User: A tyrosine on one of the target's helices stands out as the only aromatic residue at this site. The target is an HTH cro/C1-type domain-containing protein from Aureimonas, possibly just one domain of it.

Target sequence: MIGVAMSAFGKRLRDLRKRAGLGQAEVALRLGVSTAHLYALECDRSPATVATLQGLVAVIPMTPTERAELTDAWSTENRRFRVDIEDAASRRVVARLVVGLGDLTDDDLTAISDVLDRRAA

Starting minibinder, 68 residues: SEIPLTPSELFSYLGMSDEEADEIMEHANNPGTPIGKELEALLNRNDADEIDDLELHELMIEVWKKYQ

Predicted structure:
Amino acid sequence: MIGVAMSAFGKRLRDLRKRAGLGQAEVALRLGVSTAHLYALECDRSPATVATLQGLVAVIPMTPTERAELTDAWSTENRRFRVDIEDAASRRVVARLVVGLGDLTDDDLTAISDVLDRRAA
Amino acid sequence: SEIPLTPSELFSYLGMSDEEADEIMEHANNPGTPIGKELEALLNRNDADEIDDLELHELMIEVWKKYQ
Repeated sequence: MIGVAMSAFGKRLRDLRKRAGLGQAEVALRLGVSTAHLYALECDRSPATVATLQGLVAVIPMTPTERAELTDAWSTENRRFRVDIEDAASRRVVARLVVGLGDLTDDDLTAISDVLDRRAA
Repeated sequence: SEIPLTPSELFSYLGMSDEEADEIMEHANNPGTPIGKELEALLNRNDADEIDDLELHELMIEVWKKYQ
């Protein structure tokens, strides 16, 4: 008998959804995708775009810690991604972050993460 | 070759080509068709923990074969 193991992102997504008492069909409806598409996300058959990740965080109840853990798992599987940023102030901050990534210390990354985690609460 | 498998590897493990696996999933994405309805019902059973991921893929292949 073979073993079947889910990715870190897929497992966390399924666990969070089930803990919230939400079926795949219900989350899919909230996202505007098919049930099969949500299954494909949980099974690492389809990568989650930033828009899909943002949608999942918006429609599945989760704590700030759970949100961070899902996002972290997503980040290990998604080294390249595209974001649409409508707000000009947000674009400027993100652009500066991107240009300066190589200069950030571990302490800087922790401080940035702390700000983001406080806002998610 | 790998143990354990990810769910994304299950169709290949069960002998389906990438093209066949894509066809099955495309049908599942269209639940308004008879085959799509059957596939969605299997997804719902999997979500209810009535069948695991391996059995889900086995049954999806059997449904797909019925419509060939």

What surrounds that tyrosine?

Model: The target's Y39 lies near T35, A36 and H37, and the site also includes an N-terminal strand and charged residues such as R17, K18 and D44. All structures here, and every verdict on whether a swap helps or hurts binding, come from computation rather than measurement. Each step is compared with the incumbent, the best design so far.

User: What does P4E/N29H do, in the binder's strand and second helix?

Model: It is predicted to stabilize the complex and becomes the incumbent. H29 keeps the asparagine's hydrogen bond to target S34, and its ring adds contact with target A36 and H37. E4 still touches target A5 but loses the proline's contact with G3, while binder E2 and I3 gain backbone hydrogen bonds to target M1. Either swap could be responsible.

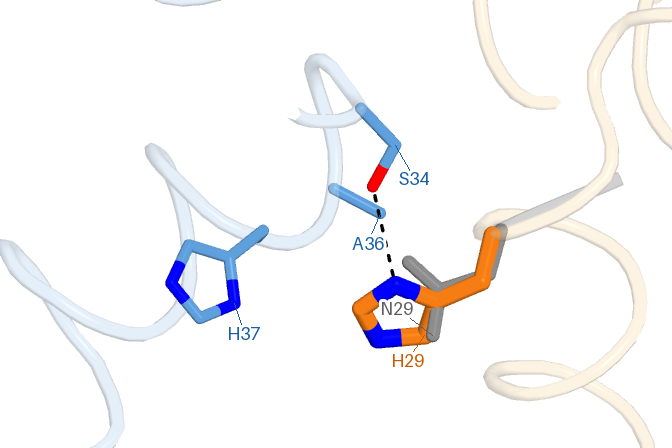
N29H beside target S34, A36 and H37, with the old side chain gray, the new one orange and the target's residues blue. In every panel, a dashed line is a polar contact in that particular model; the text goes by what most predictions agree on, which may be fewer bonds.

User: And H57F, in the fourth helix?

Model: This swap is predicted to stabilize the complex and is carried forward. The histidine only grazes target V4 and Y39, whereas phenylalanine rests against Y39. A nonpolar ring probably suits this greasy patch better.

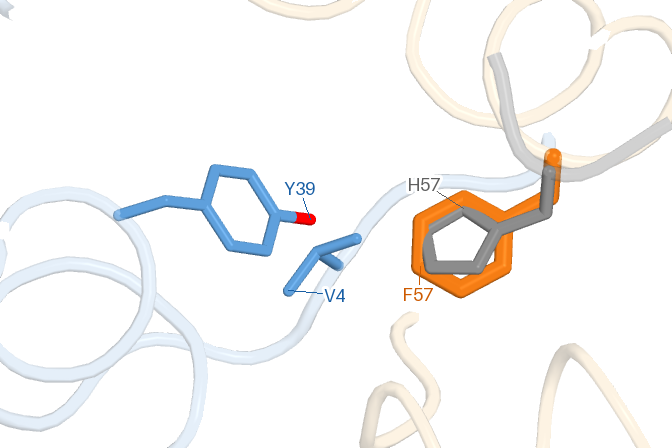
H57F with target V4 and Y39.

User: What about E62A, further along that helix?

Model: Predicted stability is about the same, so the incumbent stays. Neither side chain makes lasting contact with the target, which may explain why the charge is dispensable.

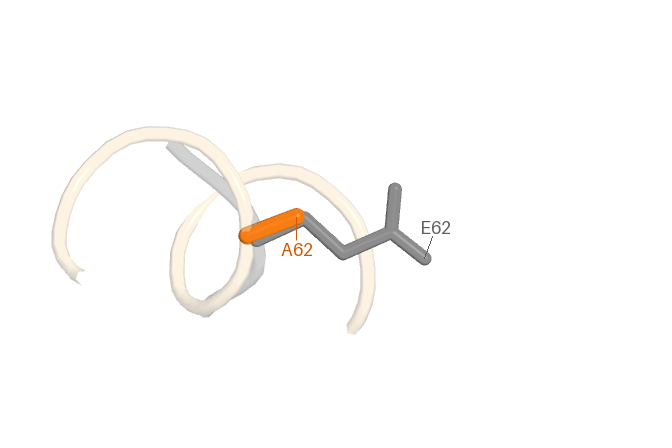
E62A, with no target residue close enough to draw.

User: How does E40K fare, in the third helix?

Model: It is predicted to destabilize the complex greatly. The glutamate lies against target T35 and hydrogen-bonds to it, while lysine hardly reaches it. A carboxylate can accept a bond from the threonine's hydroxyl, which a charged amine cannot.

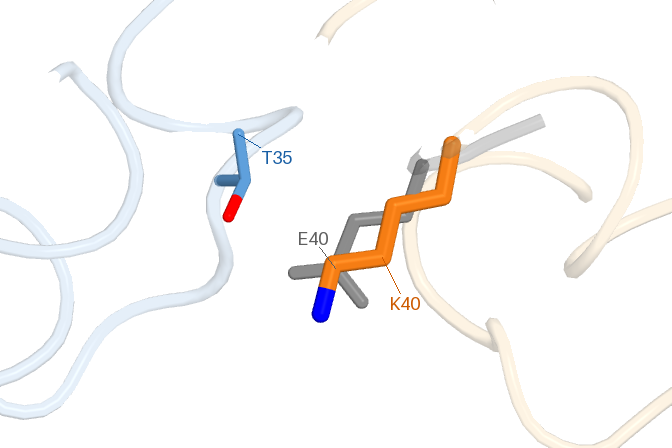
E40K with target T35.

User: And E40H/D53N, in the third and fourth helices?

Model: The pair is predicted to destabilize the complex severely, leaving no reliable binding arrangement. In the incumbent, E40 bonds to target T35, and D53 touches target G3 and V4, hydrogen-bonding to the V4 backbone. Both carboxylates go at once, so the blame cannot be divided.

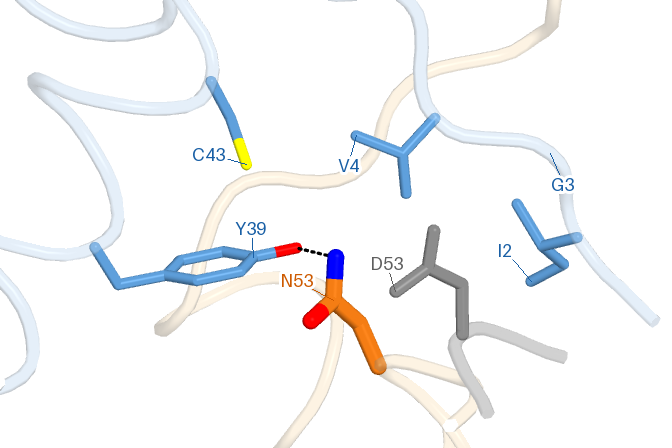
D53N with target I2, G3, V4, Y39 and C43.

User: What happens with L39F, in the binder's third helix?

Model: It is predicted to destabilize the complex. Neither residue consistently touches the target, yet binder D53 trades its bond to the target's V4 backbone for one to target Y39. The bulkier ring may act indirectly by shifting the binder's helices.

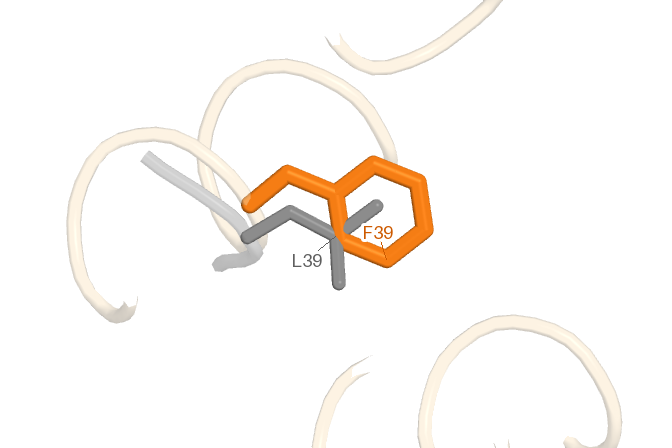
L39F, with no target residue near enough to show.

User: And P7V, in the first helix?

Model: Valine is predicted to stabilize the complex, giving a new incumbent. The proline touches target V4, C43 and D44, while valine keeps only D44, and binder F57 loses contact with target Y39. The contacts do not explain the gain.

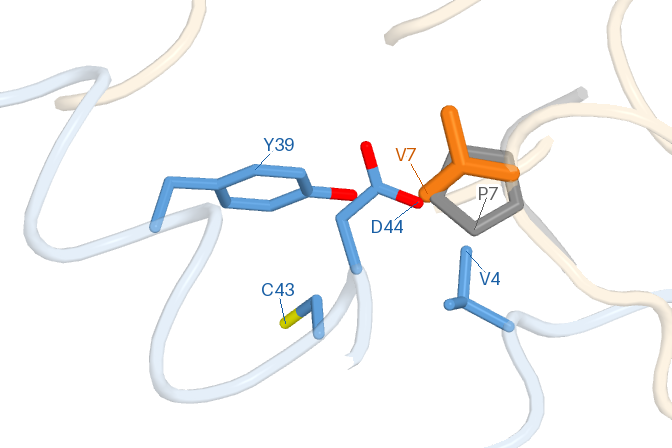
P7V with target V4, Y39, C43 and D44.

User: What does A28I do, in the second helix?

Model: It is predicted to destabilize the complex sharply. Isoleucine presses against target A36, which alanine only brushes, but binder H29 loses its bond to target S34 and binder L43 leaves target T35. The larger side chain seems to wedge its neighbors away.

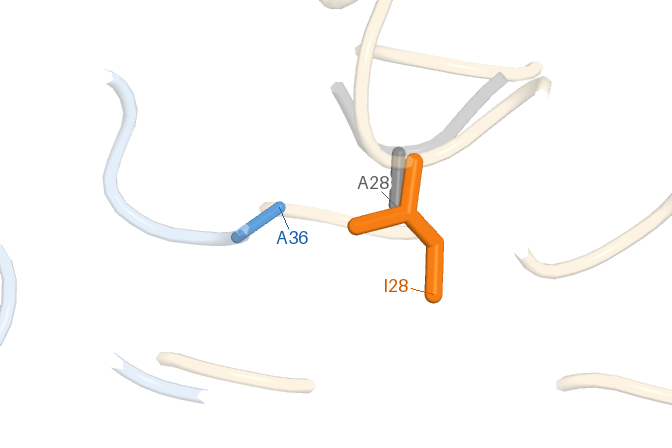
A28I with target A36.

User: How about L5F/D53V, in the strand and fourth helix?

Model: Together they are predicted to destabilize the complex greatly. F5 keeps the leucine's contact with target I2 and its backbone pairing with G3 and A5. V53 still touches target G3 and V4, but its side chain cannot hydrogen-bond. Binder D47 and D49 also lose their links to target K18. Neither swap can be singled out.

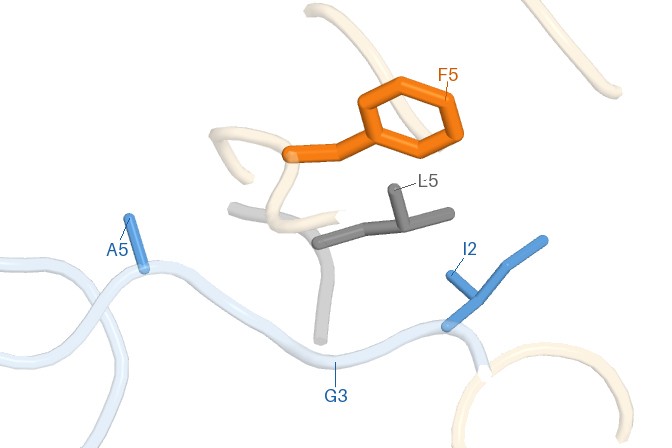
L5F with target I2, G3 and A5.

User: And E4F, in the strand?

Model: The complex is predicted to be about as stable as before, and the incumbent stands. Phenylalanine extends contact from target A5 to M1, G3 and V4, but binder S1 and E2 lose their hydrogen bonds to the target's N-terminus. Gains and losses may cancel.

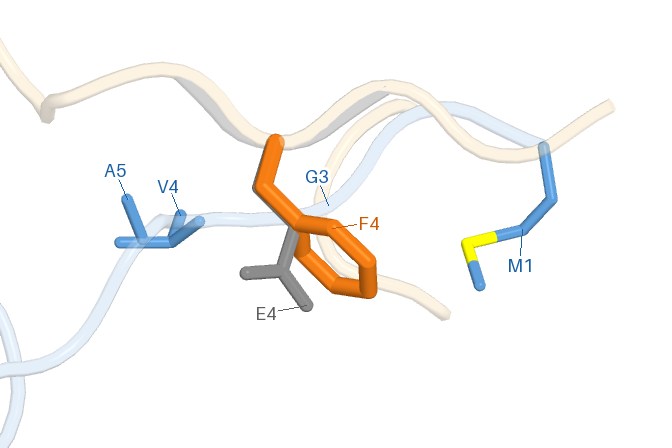
E4F with target M1, G3, V4 and A5.

User: What of E40R/L54K, in the third and fourth helices?

Model: These swaps are predicted to destabilize the complex heavily. Arginine loses the hydrogen bond to target T35, as lysine does at that position. K54 makes more contact with target I2 than leucine does, but brings a charge beside a hydrophobic residue. Both could contribute.

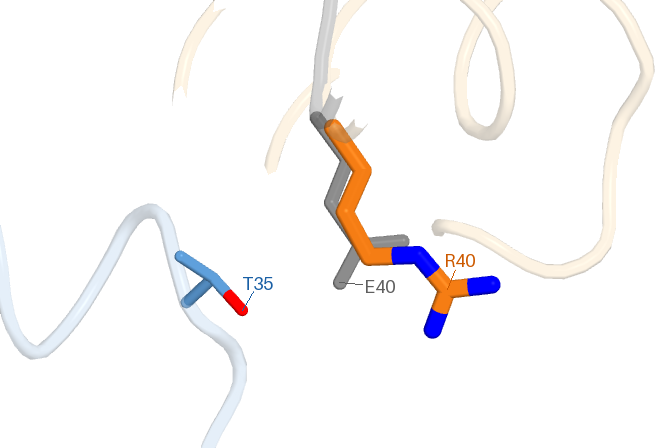
E40R with target T35.

User: And A28L/D53A, in the second and fourth helices?

Model: This combination is predicted to destabilize the complex drastically, with no dependable placement of the binder. Leucine might crowd target A36, and alanine cannot replace the aspartate's bond to the target's V4 backbone. Without a trustworthy structure, both explanations are tentative.

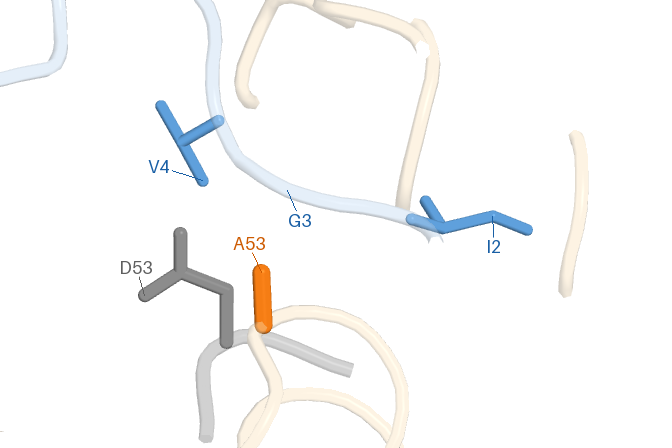
D53A laid onto the earlier design's pose, with target I2, G3 and V4.

User: What does I3F/L56I do, in the strand and fourth helix?

Model: It is predicted to destabilize the complex by a wide margin. F3 keeps the backbone pairing with target M1 and G3 but loses the isoleucine's contact with target I2. I56 touches target Y39, as leucine does. The lost hydrophobic contact is a plausible cause, though the swaps are not separated.

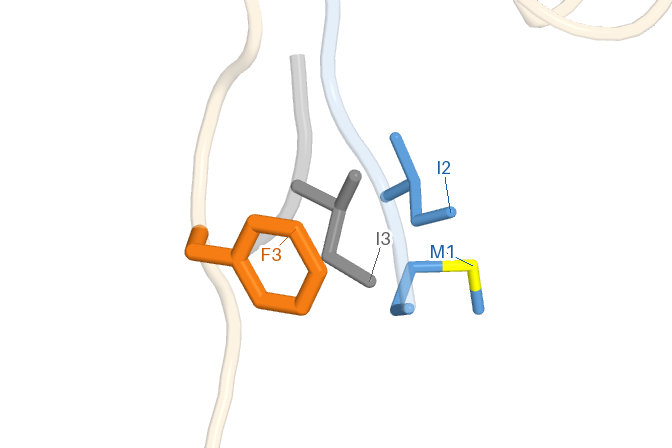
I3F with target M1 and I2.

User: And L5N, in the strand?

Model: Asparagine is predicted to destabilize the complex greatly. Backbone bonds to target G3 and A5 survive, but the leucine's contact with target I2 disappears. Strand pairing apparently needs support from a nonpolar side chain here.

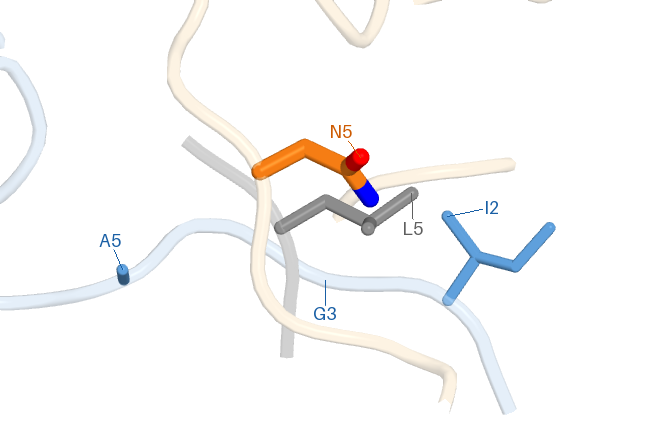
L5N with target I2, G3 and A5.

User: How does L10K fare, in the first helix?

Model: This swap is predicted to destabilize the complex severely. Leucine only skims target I2 and V4, while lysine hydrogen-bonds to target Y39, and binder S1 and E2 lose their bonds to the target. Placing a charge in nonpolar surroundings probably costs more than the new bond returns.

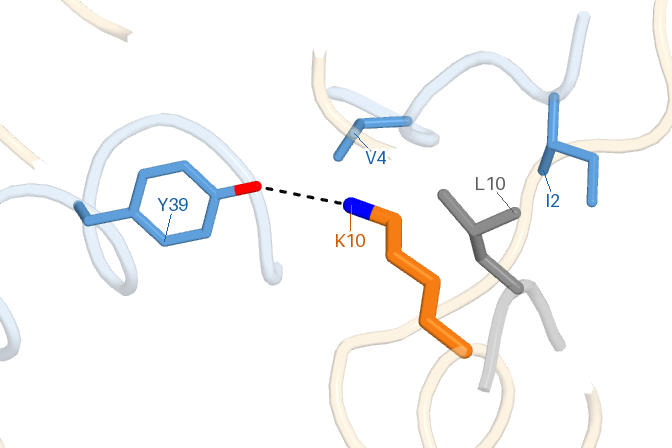
L10K with target I2, V4 and Y39.

User: And V7R/E40D, in the first and third helices?

Model: The pair is predicted to destabilize the complex. R7 keeps the valine's contact with target D44 and adds a salt bridge to it. The shorter D40 retains the hydrogen bond to target T35 but no longer nestles against it. That looser fit may matter, though the arginine could also be at fault.

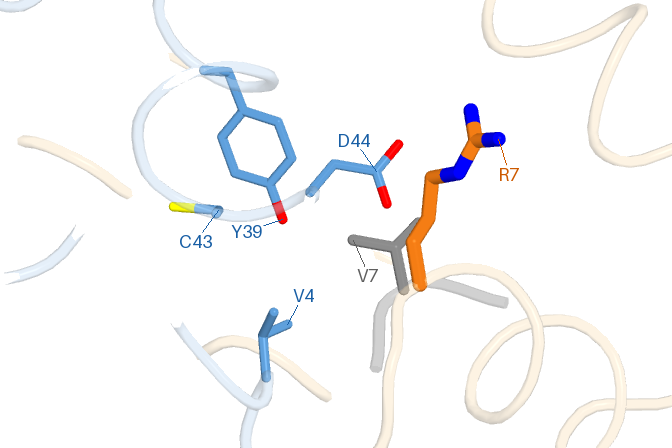
V7R with target V4, Y39, C43 and D44.

User: What about L5Q, in the strand?

Model: Glutamine is predicted to destabilize the complex sharply. Like asparagine, it preserves the backbone pairing with target G3 and A5 but loses the leucine's contact with I2. Extra length does not seem to make up for a polar tip.

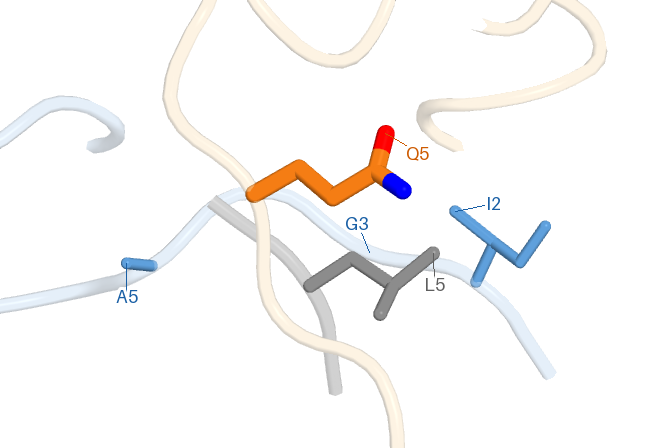
L5Q with target I2, G3 and A5.

User: And E4D, next door?

Model: Predicted stability is essentially unchanged, so the incumbent remains. Aspartate touches target A5 just as glutamate does, suggesting that side-chain length matters little here.

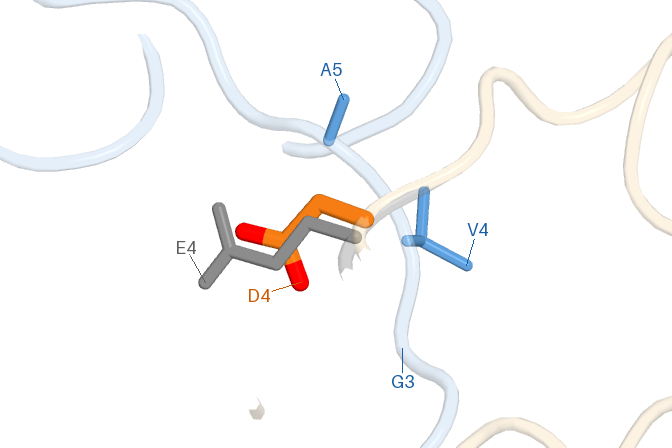
E4D with target G3, V4 and A5.

User: What does L43I/D52P do, in the third helix and the following loop?

Model: It is predicted to leave stability about level and is not kept. I43 retains the leucine's contacts with target A36 and Y39 but loses T35. P52 gives up the aspartate's faint contact with target M1. Both changes appear tolerable, at least together.

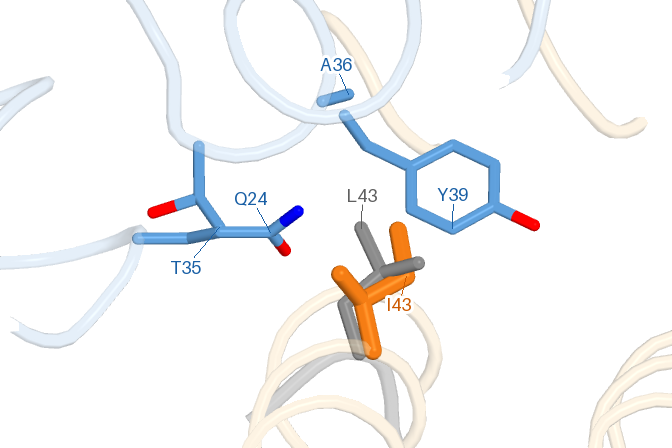
L43I with target Q24, T35, A36 and Y39.

User: Which design is best overall?

Model: The one carrying P4E/P7V/N29H/H57F. It is predicted to form a far more stable complex than the starting design, with a confidently modelled interface.

Final sequence: SEIELTVSELFSYLGMSDEEADEIMEHAHNPGTPIGKELEALLNRNDADEIDDLELFELMIEVWKKYQ

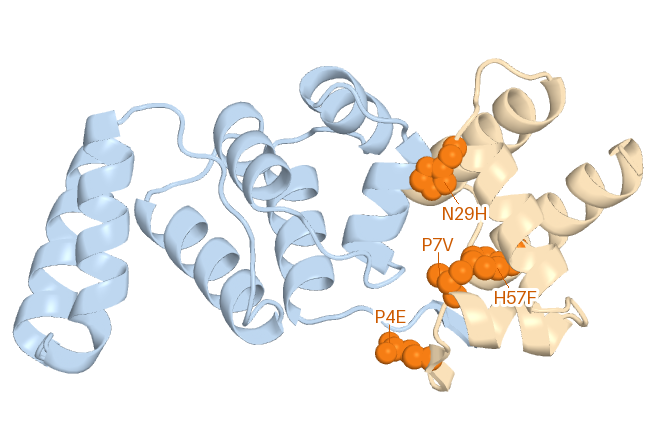
The whole final complex, with the target pale blue, the binder pale orange and the side chains that differ from the start as orange spheres.

User: So what does this target want from a binder?

Model: The predictions favor a binder strand paired with the backbone of target M1, G3 and A5, with binder I3, L5 and Y13 covering target I2. Nearby, they favor nonpolar side chains: leucine at binder position 10, valine over proline at 7, and phenylalanine at 57, which ends up against target V4. Binder position 4 accepts acidic or aromatic residues.

On the target's helical surface, they favor binder E40 bonding to T35, a small residue at binder position 28 beside A36, and aliphatic residues at binder 43 and 56 against Y39. Binder H29 bridges target S34, A36 and H37, though its benefit is never isolated. Binder D47 and D49 form salt bridges with target R17 and K18, but neither is swapped. Binder D53, bonded to the target's V4 backbone, looks worth keeping, although it is only replaced alongside other swaps.

The predictions argue against polar side chains at binder position 5, lysine at 10, positive charge at 40, and added bulk at 28 or 39. A new hydrogen bond or salt bridge is not enough reason to keep a swap, especially when it displaces existing contacts.